# Mutating a minibinder against a DUF2190 family protein

The target is a DUF2190 family protein with this sequence: MATFTTTIIHESVFGNKRIVTADVVAAGSAVATGDAYAPSVLGLRGFDIVLCGNPVTLSSTGTATTAGDTGYGITYDYVNEKFVYTRDAGSAGPSTTTTANVADTKFRIMAVGY

The binder starts as: DHYEKLEPDLYRRGNRYIVRVRLADGRWVRLAFASLDDARTARAILRAAAKAGMLPARREYKGDYALLIFRKGKEVIAIPASPEDDQ

Predicted complex (target, then binder):
């Protein structure tokens, strides 16, 4: 089970919606069906959209490293309110969901909700 | 209810693993997990939250888990745990 630590970068109000940008760092091993991330983590009642940048691995000093990038992807499951990690399968085929240890992977999100 | 201590801040109770960590305001947080690896992950996160002075902000019940949210300023941690453990 992955646990997420969020650092909120920016919050703004746009009509009856809110826009939140944040950095998310994972700990633990991913669940193939996803790991919980509710809108309330960002102070929202619901998500309209969550845009995710590709995860990178942090160094021991908290900076992203190219050497630590292992080809992870991240998507958001709006039905179950979960982040789903995927892993590049290389030449074997399309990316698949993963149960790998995703600790210290970081990705940036922009969430629009209410 | 008997707890077997397995590691610092980590216990076994029946088929569950219990993490118990004291936060900066003196409150104890107790979470239950089905797996030891999940409990160890949560313990590390809670110890870091306690050291940073983060406090409980919200608890949500999602049927098969409770999502516990800890906050300080712009930092937020969310930990899914057993819904049967109410701290």
């Amino acid at each position: 089970m992955a646990t997420f630590t969020t650092t909120i970068i920016h919050e703004s109000v746009f009509g009856n919606k809110r826009i939140v940008t944040a950095d998310v760092v994972a700990a633990g091993s991913a669940v193939a069906t996803g790991d919980a991330y509710a809108p309330s983590v960002l102070g929202l009642r619901g998500f309209d959209i969550v845009l995710c940048g590709n995860p990178v691995t942090l160094s021991s000093t908290g900076t992203a490293t190219t050497a630590g990038d292992t080809g992870y992807g991240i998507t958001y499951d709006y039905v179950n309110e979960k982040f789903v990690y995927t892993r590049d399968a290389g030449s074997a085929g399309p990316s698949t969901t993963t149960t790998a240890n995703v600790a210290d992977t970081k990705f940036r999100i922009m969430a629009v909700g209410y | 209810d008997h707890y077997e201590k397995l590691e610092p801040d980590l216990y076994r109770r029946g088929n569950r693993y219990i993490v118990r960590v004291r936060l900066a305001d003196g409150r104890w947080v107790r979470l239950a997990f089905a797996s030891l690896d999940d409990a160890r992950t949560a313990r590390a996160i809670l110890r870091a939250a306690a050291k940073a002075g983060m406090l409980p902000a919200r608890r949500e019940y999602k049927g098969d888990y409770a999502l516990l949210i800890f906050r300080k300023g712009k930092e937020v941690i969310a930990i899914p745990a057993s819904p049967e453990d109410d701290q």

All structures and binding effects here are computed, not measured, and may be mistaken.

## Around target Ala38, Ser40 and Val41

Carrying Asp38→Lys/Leu67→Ala/Arg71→Gln, the binder is predicted to interact far more weakly than the starting design, which remains the running best. In that design, binder Asp38 hydrogen-bonds to the backbone of target Met1, Leu67 rests on target Ala38, and Arg71 hydrogen-bonds to the backbone of target Val41. The variant has no reliable pose. Reversing one charge and shortening two side chains could disturb all three contacts.

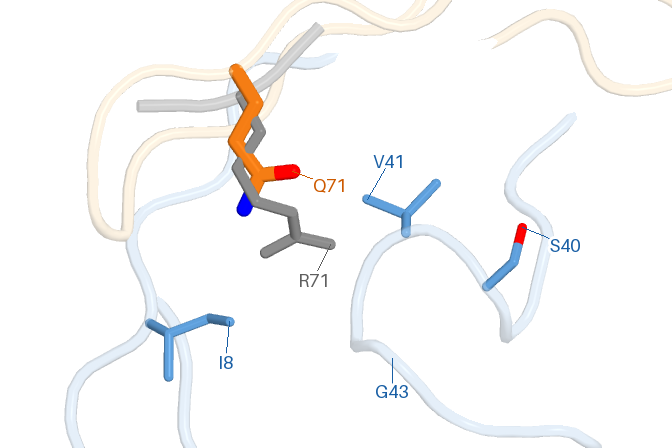
Binder Arg71→Gln near target Ile8, Ser40, Val41 and Gly43, with the old side chain gray, the new one orange and the target's residues blue. Each close-up shows one of several predicted models, with close polar atoms joined by dashes; the text counts only contacts that most of the models share.

Next comes Leu67→Met/Ile79→Leu, and the computed verdict is a large loss. Binder Met67 trades target Ala38 for Ala36 and Tyr37, while Leu79 keeps the contact with target Thr3. Elsewhere, binder Glu60 and Lys62 gain some packing, but Ile45 loses target Ala27. Both swaps preserve hydrophobic character, so side-chain shape may be what matters here.

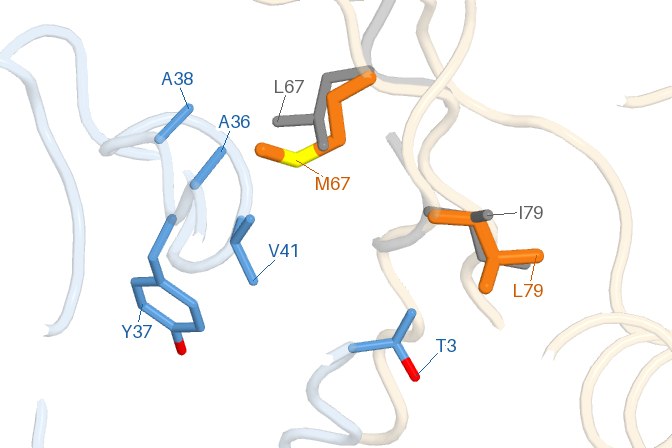
Binder Leu67→Met/Ile79→Leu beside target Thr3, Ala36, Tyr37, Ala38 and Val41.

## The target's first strand

Incorporating Arg58→Lys/Lys74→Leu/Glu75→Arg is expected to reduce affinity sharply. Binder Lys58 sits against target Ser40, which the arginine only grazed, and Leu74 retains both the backbone hydrogen bond and the packing with target Ile8. Binder Arg75, however, gives up the glutamate's hydrogen bond and packing with target Thr7 and lies against Thr5. The whole pose shifts, perhaps because a long, positive side chain fits poorly beside this strand.

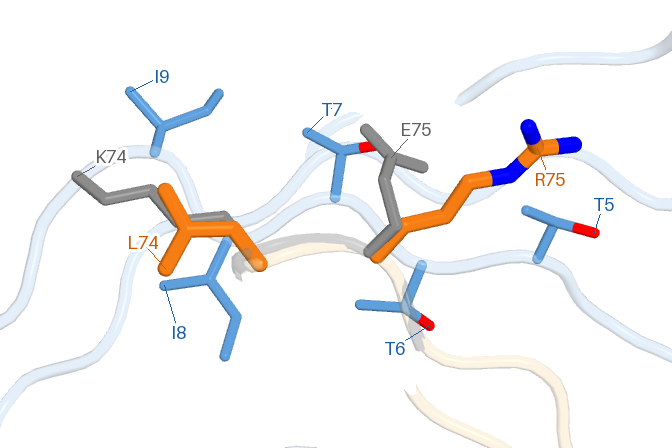
Binder Lys74→Leu/Glu75→Arg along target Thr5 through Ile9.

## Target Glu81, Ala36 and Ala38

With Phe33→Tyr/Lys62→Leu/Leu67→Arg, modelled binding drops steeply. No dependable pose emerges, so only the old contacts offer clues. Binder Phe33 touches target Met1, Lys62 forms a salt bridge with target Glu81, and Leu67 covers target Ala38. The mutations remove the charge that makes the bridge and bring polar groups to two nonpolar contacts, any of which could be costly.

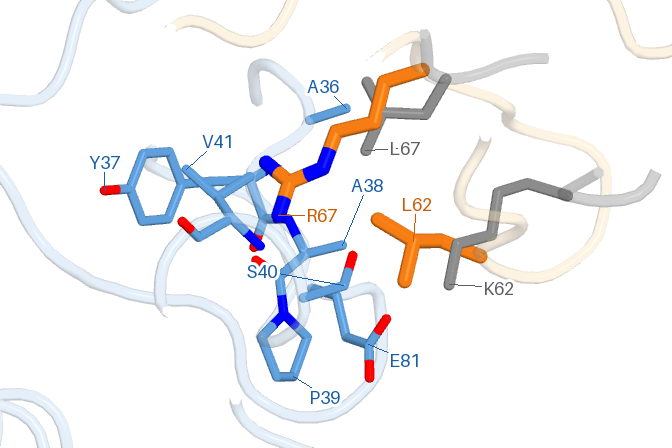
Binder Lys62→Leu/Leu67→Arg, overlaid on the earlier pose, with target Ala36 through Val41 and Glu81.

The binder carrying Arg58→Ser/Lys62→Leu forms a weaker predicted interaction than the running best. Binder position 58 only brushes target Ser40, before and after. The clearer change is at binder position 62, where leucine settles against target Ala36 and the salt bridge to Glu81 disappears. A small hydrophobic contact seems a poor trade for that charge pair, though Ser58 may share the blame.

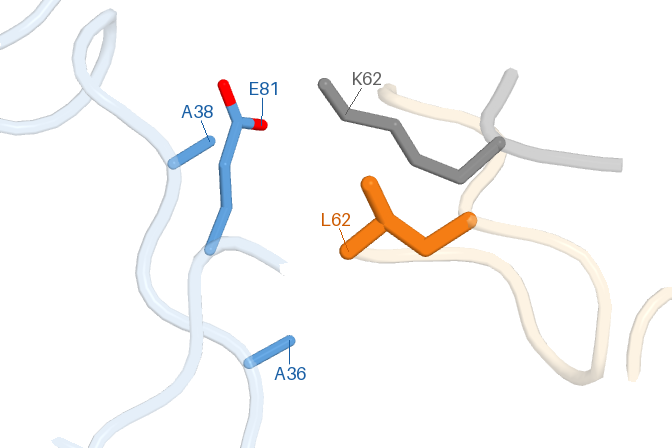
Binder Lys62→Leu with target Ala36, Ala38 and Glu81.

## Target Met1 and the Ser40–Val41 patch

For Asp38→Tyr/Glu60→Leu/Pro80→Ile, the predicted verdict is a heavy loss. In the running best, binder Asp38 and Pro80 both lie against target Met1, with Asp38 also bonding to its backbone, while Glu60 hydrogen-bonds to target Ser40. Leucine's side chain cannot make that bond, and tyrosine and isoleucine might crowd Met1. With no trustworthy pose for the variant, these remain guesses.

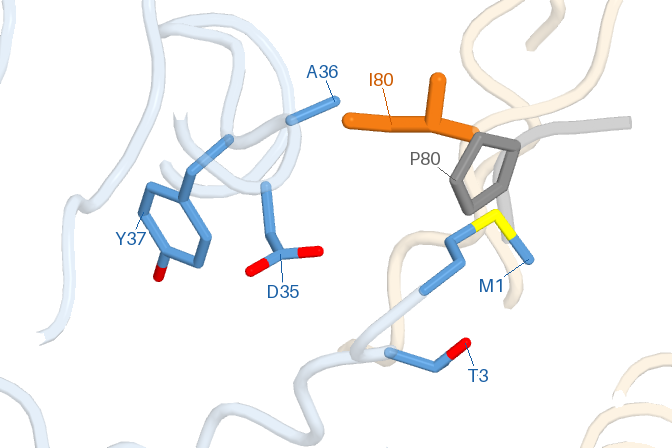
Binder Pro80→Ile, placed on the earlier pose, near target Met1, Thr3, Asp35, Ala36 and Tyr37.

Introducing Ile69→Glu/Arg71→Pro/Pro80→Ala should, by prediction, greatly reduce affinity. Binder Ile69 normally packs against target Ser40 and Val41, and glutamate would put a charge on that contact. Proline at binder position 71 cannot supply arginine's hydrogen bond to the target backbone and may distort its own strand, while Ala80 offers target Met1 less surface. The variant cannot be placed with confidence.

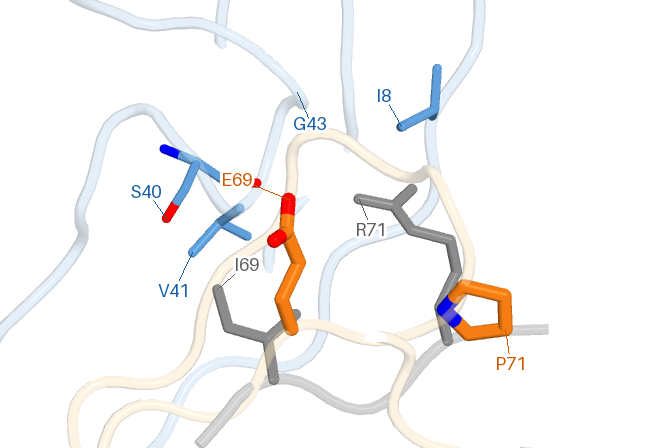
Binder Ile69→Glu/Arg71→Pro, overlaid on the earlier pose, with target Ile8, Ser40, Val41 and Gly43.

The next step tries Thr41→Met/Val76→Thr/Pro80→Ala, and computed binding falls a long way. Binder Thr41 had contacted target Ala27, and Pro80 target Met1. Binder Val76 had two jobs, pairing its backbone with target Thr6 and laying its side chain on target Val41. Threonine has much the same shape but replaces a methyl with a hydroxyl, which may suit that nonpolar neighbor badly. No convincing pose is available to check this.

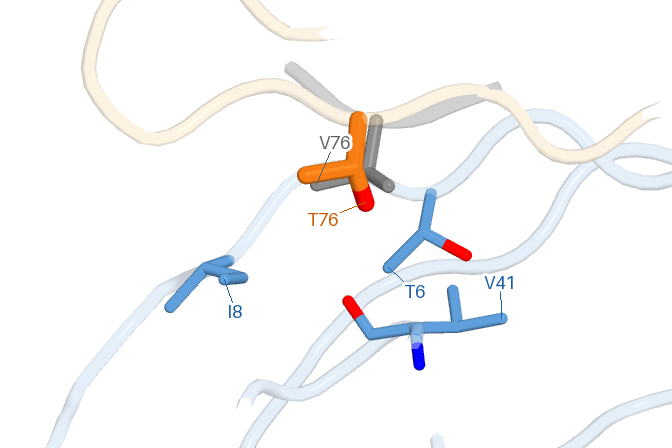
Binder Val76→Thr, placed on the earlier pose, with target Thr6, Ile8 and Val41.

## The binder's helix against target Thr3 and Ala27

Carrying Ile45→Met/Glu75→Thr, the binder forms a stronger predicted interaction, and this variant becomes the running best. Binder Met45 touches target Thr3 and Ala27, as isoleucine did. Binder Thr75 loses the hydrogen bond to target Thr7 and only skims Thr5 and Thr6, so that bond appears dispensable. New packing joins binder Glu60 to target Ala38, Lys62 to target Glu81, and Pro80 to target Thr3.

Methionine's flexibility may let the helix settle better, and threonine generally favors strands such as the one holding binder position 75. Neither mutation is tested alone, so they share the credit.

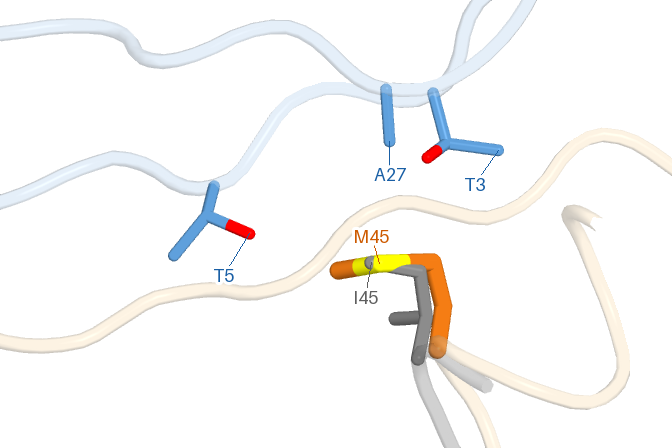
Binder Ile45→Met against target Thr3, Thr5 and Ala27.

The computed verdict on Thr41→Leu/Ala48→Ile/Met54→Leu is a gain, and all three mutations join the running best. Binder Thr41 was touching target Ala27 and Gly28; leucine keeps both and also reaches Met1 and Thr3. The extra packing that appeared in the previous step is lost again.

A larger hydrophobic side chain spanning this patch is a plausible explanation. Still, binder positions 48 and 54, which make no lasting target contact before or after, could contribute through the binder's own fold.

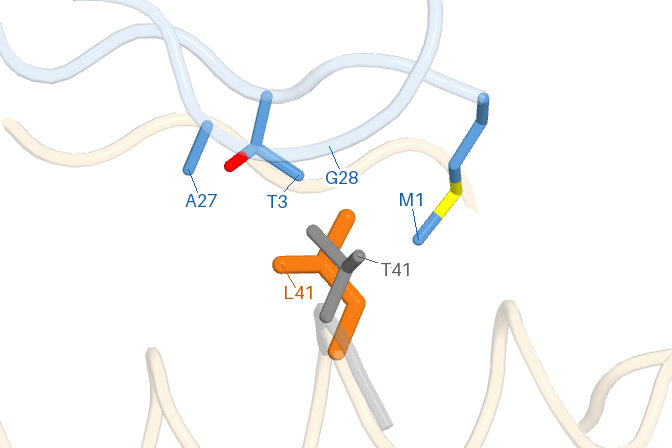
Binder Thr41→Leu with target Met1, Thr3, Ala27 and Gly28.

## Target Ala36 to Val41, and Glu81

Incorporating Arg58→Ile/Leu67→Met is predicted to reduce affinity. Binder Ile58 packs against target Ser40 where arginine hardly reached it, and Met67 again leaves target Ala38 for Ala36 and Tyr37. Binder Glu60 and Lys62 add packing, and Tyr65 gains a hydrogen bond to target Glu81, yet these do not compensate. Both variants containing Met67 fare worse, which suggests that leucine on target Ala38 is the better fit.

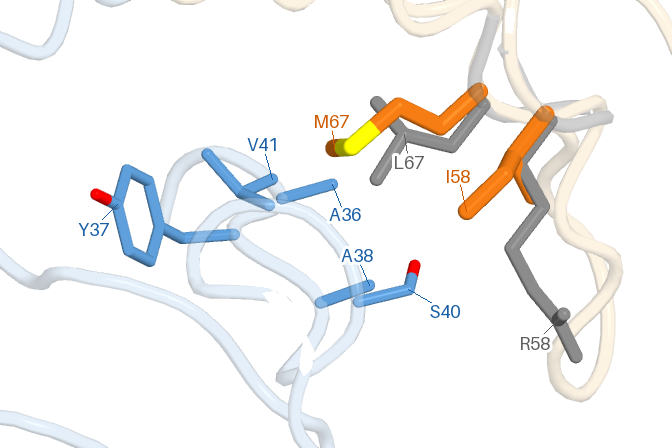
Binder Arg58→Ile/Leu67→Met with target Ala36, Tyr37, Ala38, Ser40 and Val41.

With Arg27→Gln/Lys62→Trp/Val76→Thr, predicted binding drops dramatically, and there is no credible pose. Binder Arg27 had no regular contact with the target. Tryptophan at binder position 62 cannot form the salt bridge to target Glu81, and Thr76 again makes the partner of target Val41 more polar. Both concerns echo earlier losses, but their effects cannot be separated.

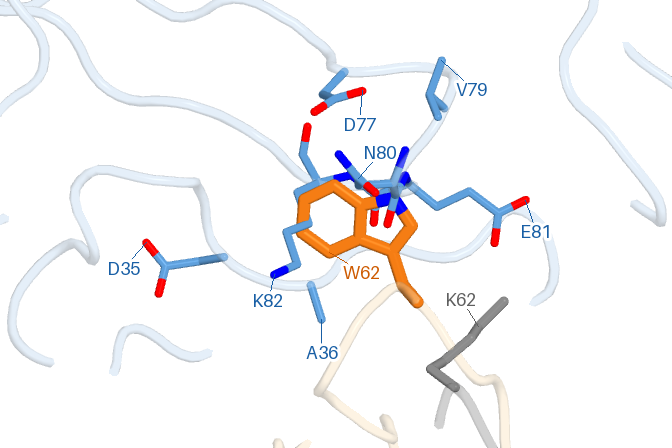
Binder Lys62→Trp, overlaid on the earlier pose, near target Asp35, Ala36, Asp77 and Val79 through Lys82.

## Contacts with target Met1, Thr3 and Ser40

Carrying Asp38→Gln/Met45→Glu/Ile69→Ser, the binder has a weaker modelled interaction than the running best. Binder Gln38 preserves the hydrogen bond and packing with target Met1, and Glu45 still touches target Thr3. Binder Ser69, though, loses isoleucine's hold on target Ser40 and Val41, presumably because it is too short. Binder Arg58 gains contact with target Ser40, but Phe33 and Leu41 both let go of target Met1. Thinner hydrophobic packing at both sites probably explains the decline.

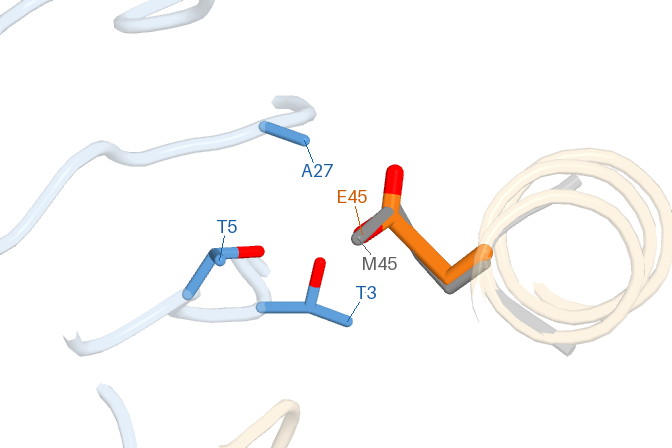
Binder Met45→Glu with target Thr3, Thr5 and Ala27.

Phe33→Trp/Glu60→Asp/Lys74→Phe receives a predicted verdict of a large loss, with no reliable pose. Tryptophan may be too bulky where binder Phe33 meets target Met1. Aspartate may be too short for binder Glu60's hydrogen bond to target Ser40, while keeping a negative charge near target Glu81. Binder Lys74 pairs with target Ile8 through its backbone, which phenylalanine could also do, but the ring would change their side-chain packing.

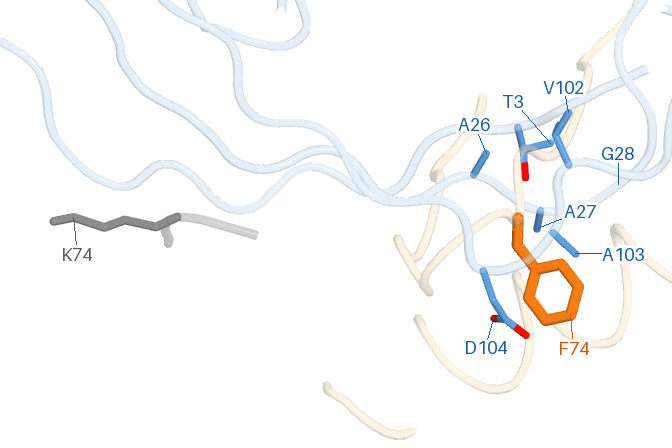
Binder Lys74→Phe, placed on the earlier pose, with target Thr3, Ala26 through Gly28 and Val102 through Asp104 drawn.

## Backbone bonds to target Thr6, Ser40 and Val41

Introducing Phe33→Ile/Val76→Pro is expected to cut affinity severely. Binder Val76 belongs to a strand that pairs with the target's, making a backbone hydrogen bond to target Thr6. Proline lacks an amide hydrogen and fits poorly within a sheet, so it likely disrupts that pairing. Isoleucine also removes the binder's aromatic ring from target Met1. The variant yields no dependable pose to distinguish these effects.

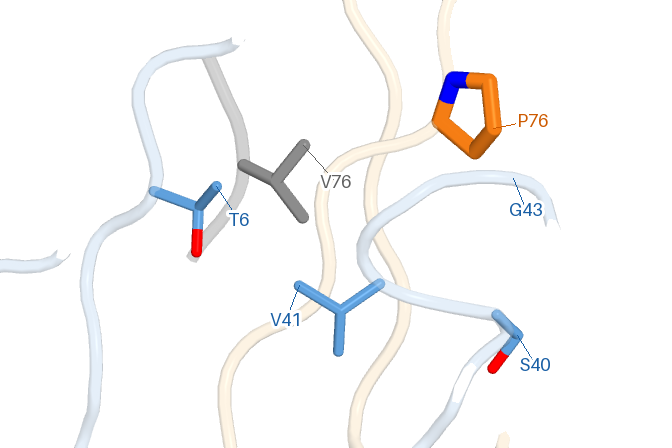
Binder Val76→Pro, overlaid on the earlier pose, with target Thr6, Ser40, Val41 and Gly43.

With Glu60→Lys/Arg71→Phe/Pro80→Leu, computed binding falls sharply and the pose is uncertain. Lysine at binder position 60 might be expected to relieve repulsion from target Glu81, but it replaces the hydrogen-bond partner of target Ser40. Binder Phe71 cannot reproduce arginine's bonds to the backbone of target Ser40 and Val41, and Leu80 reshapes the contact with target Met1. Any benefit from the charge swap is hidden by the overall loss.

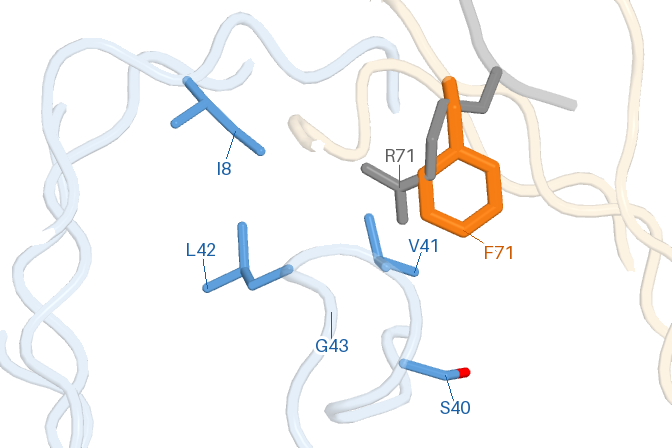
Binder Arg71→Phe, placed on the earlier pose, with target Ile8 and Ser40 through Gly43.

## What this target wants from a binder

The best design overall carries Thr41→Leu/Ile45→Met/Ala48→Ile/Met54→Leu/Glu75→Thr. It is predicted to bind far better than the starting design, through a confidently modelled interface.

Its sequence is: DHYEKLEPDLYRRGNRYIVRVRLADGRWVRLAFASLDDARLARAMLRIAAKAGLLPARREYKGDYALLIFRKGKTVIAIPASPEDDQ

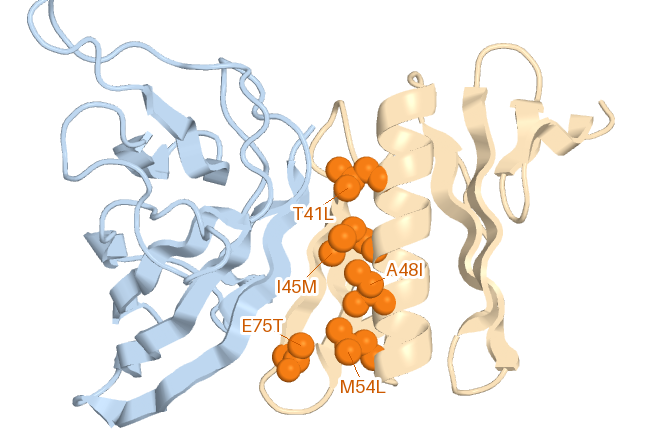
The final complex, with the target pale blue, the binder pale orange and side chains that differ from the start shown as orange spheres.

The predictions favor an intact binder strand alongside the target's first strand, with binder Lys74, Val76 and Ala78 making backbone hydrogen bonds to target Ile8, Thr6 and Phe4. Binder Ile77 adds packing on target Thr5, while position 75 can be a threonine that makes little contact.

Hydrophobic side chains of suitable shape carry much of the rest. Binder Leu41 spans target Met1, Thr3, Ala27 and Gly28, with Met45 on Thr3 and Phe33 and Pro80 on Met1. Binder Leu67 covers target Ala38, Tyr65 meets target Ala36 and Lys82, and Ile69 and Val76 share target Val41.

The favored polar contacts are binder Lys62 with target Glu81, Glu60 with target Ser40, Arg71 with the backbone of target Ser40 and Val41, and Asp38 with the backbone of target Met1, a bond glutamine can also make.

Every step changes several residues, so the cautions are tentative. The predictions argue against proline at binder position 71 or 76, polar side chains at 69 or 76, replacing Leu67 or Phe33, and giving up the positive charge at 62 or the arginine at 71.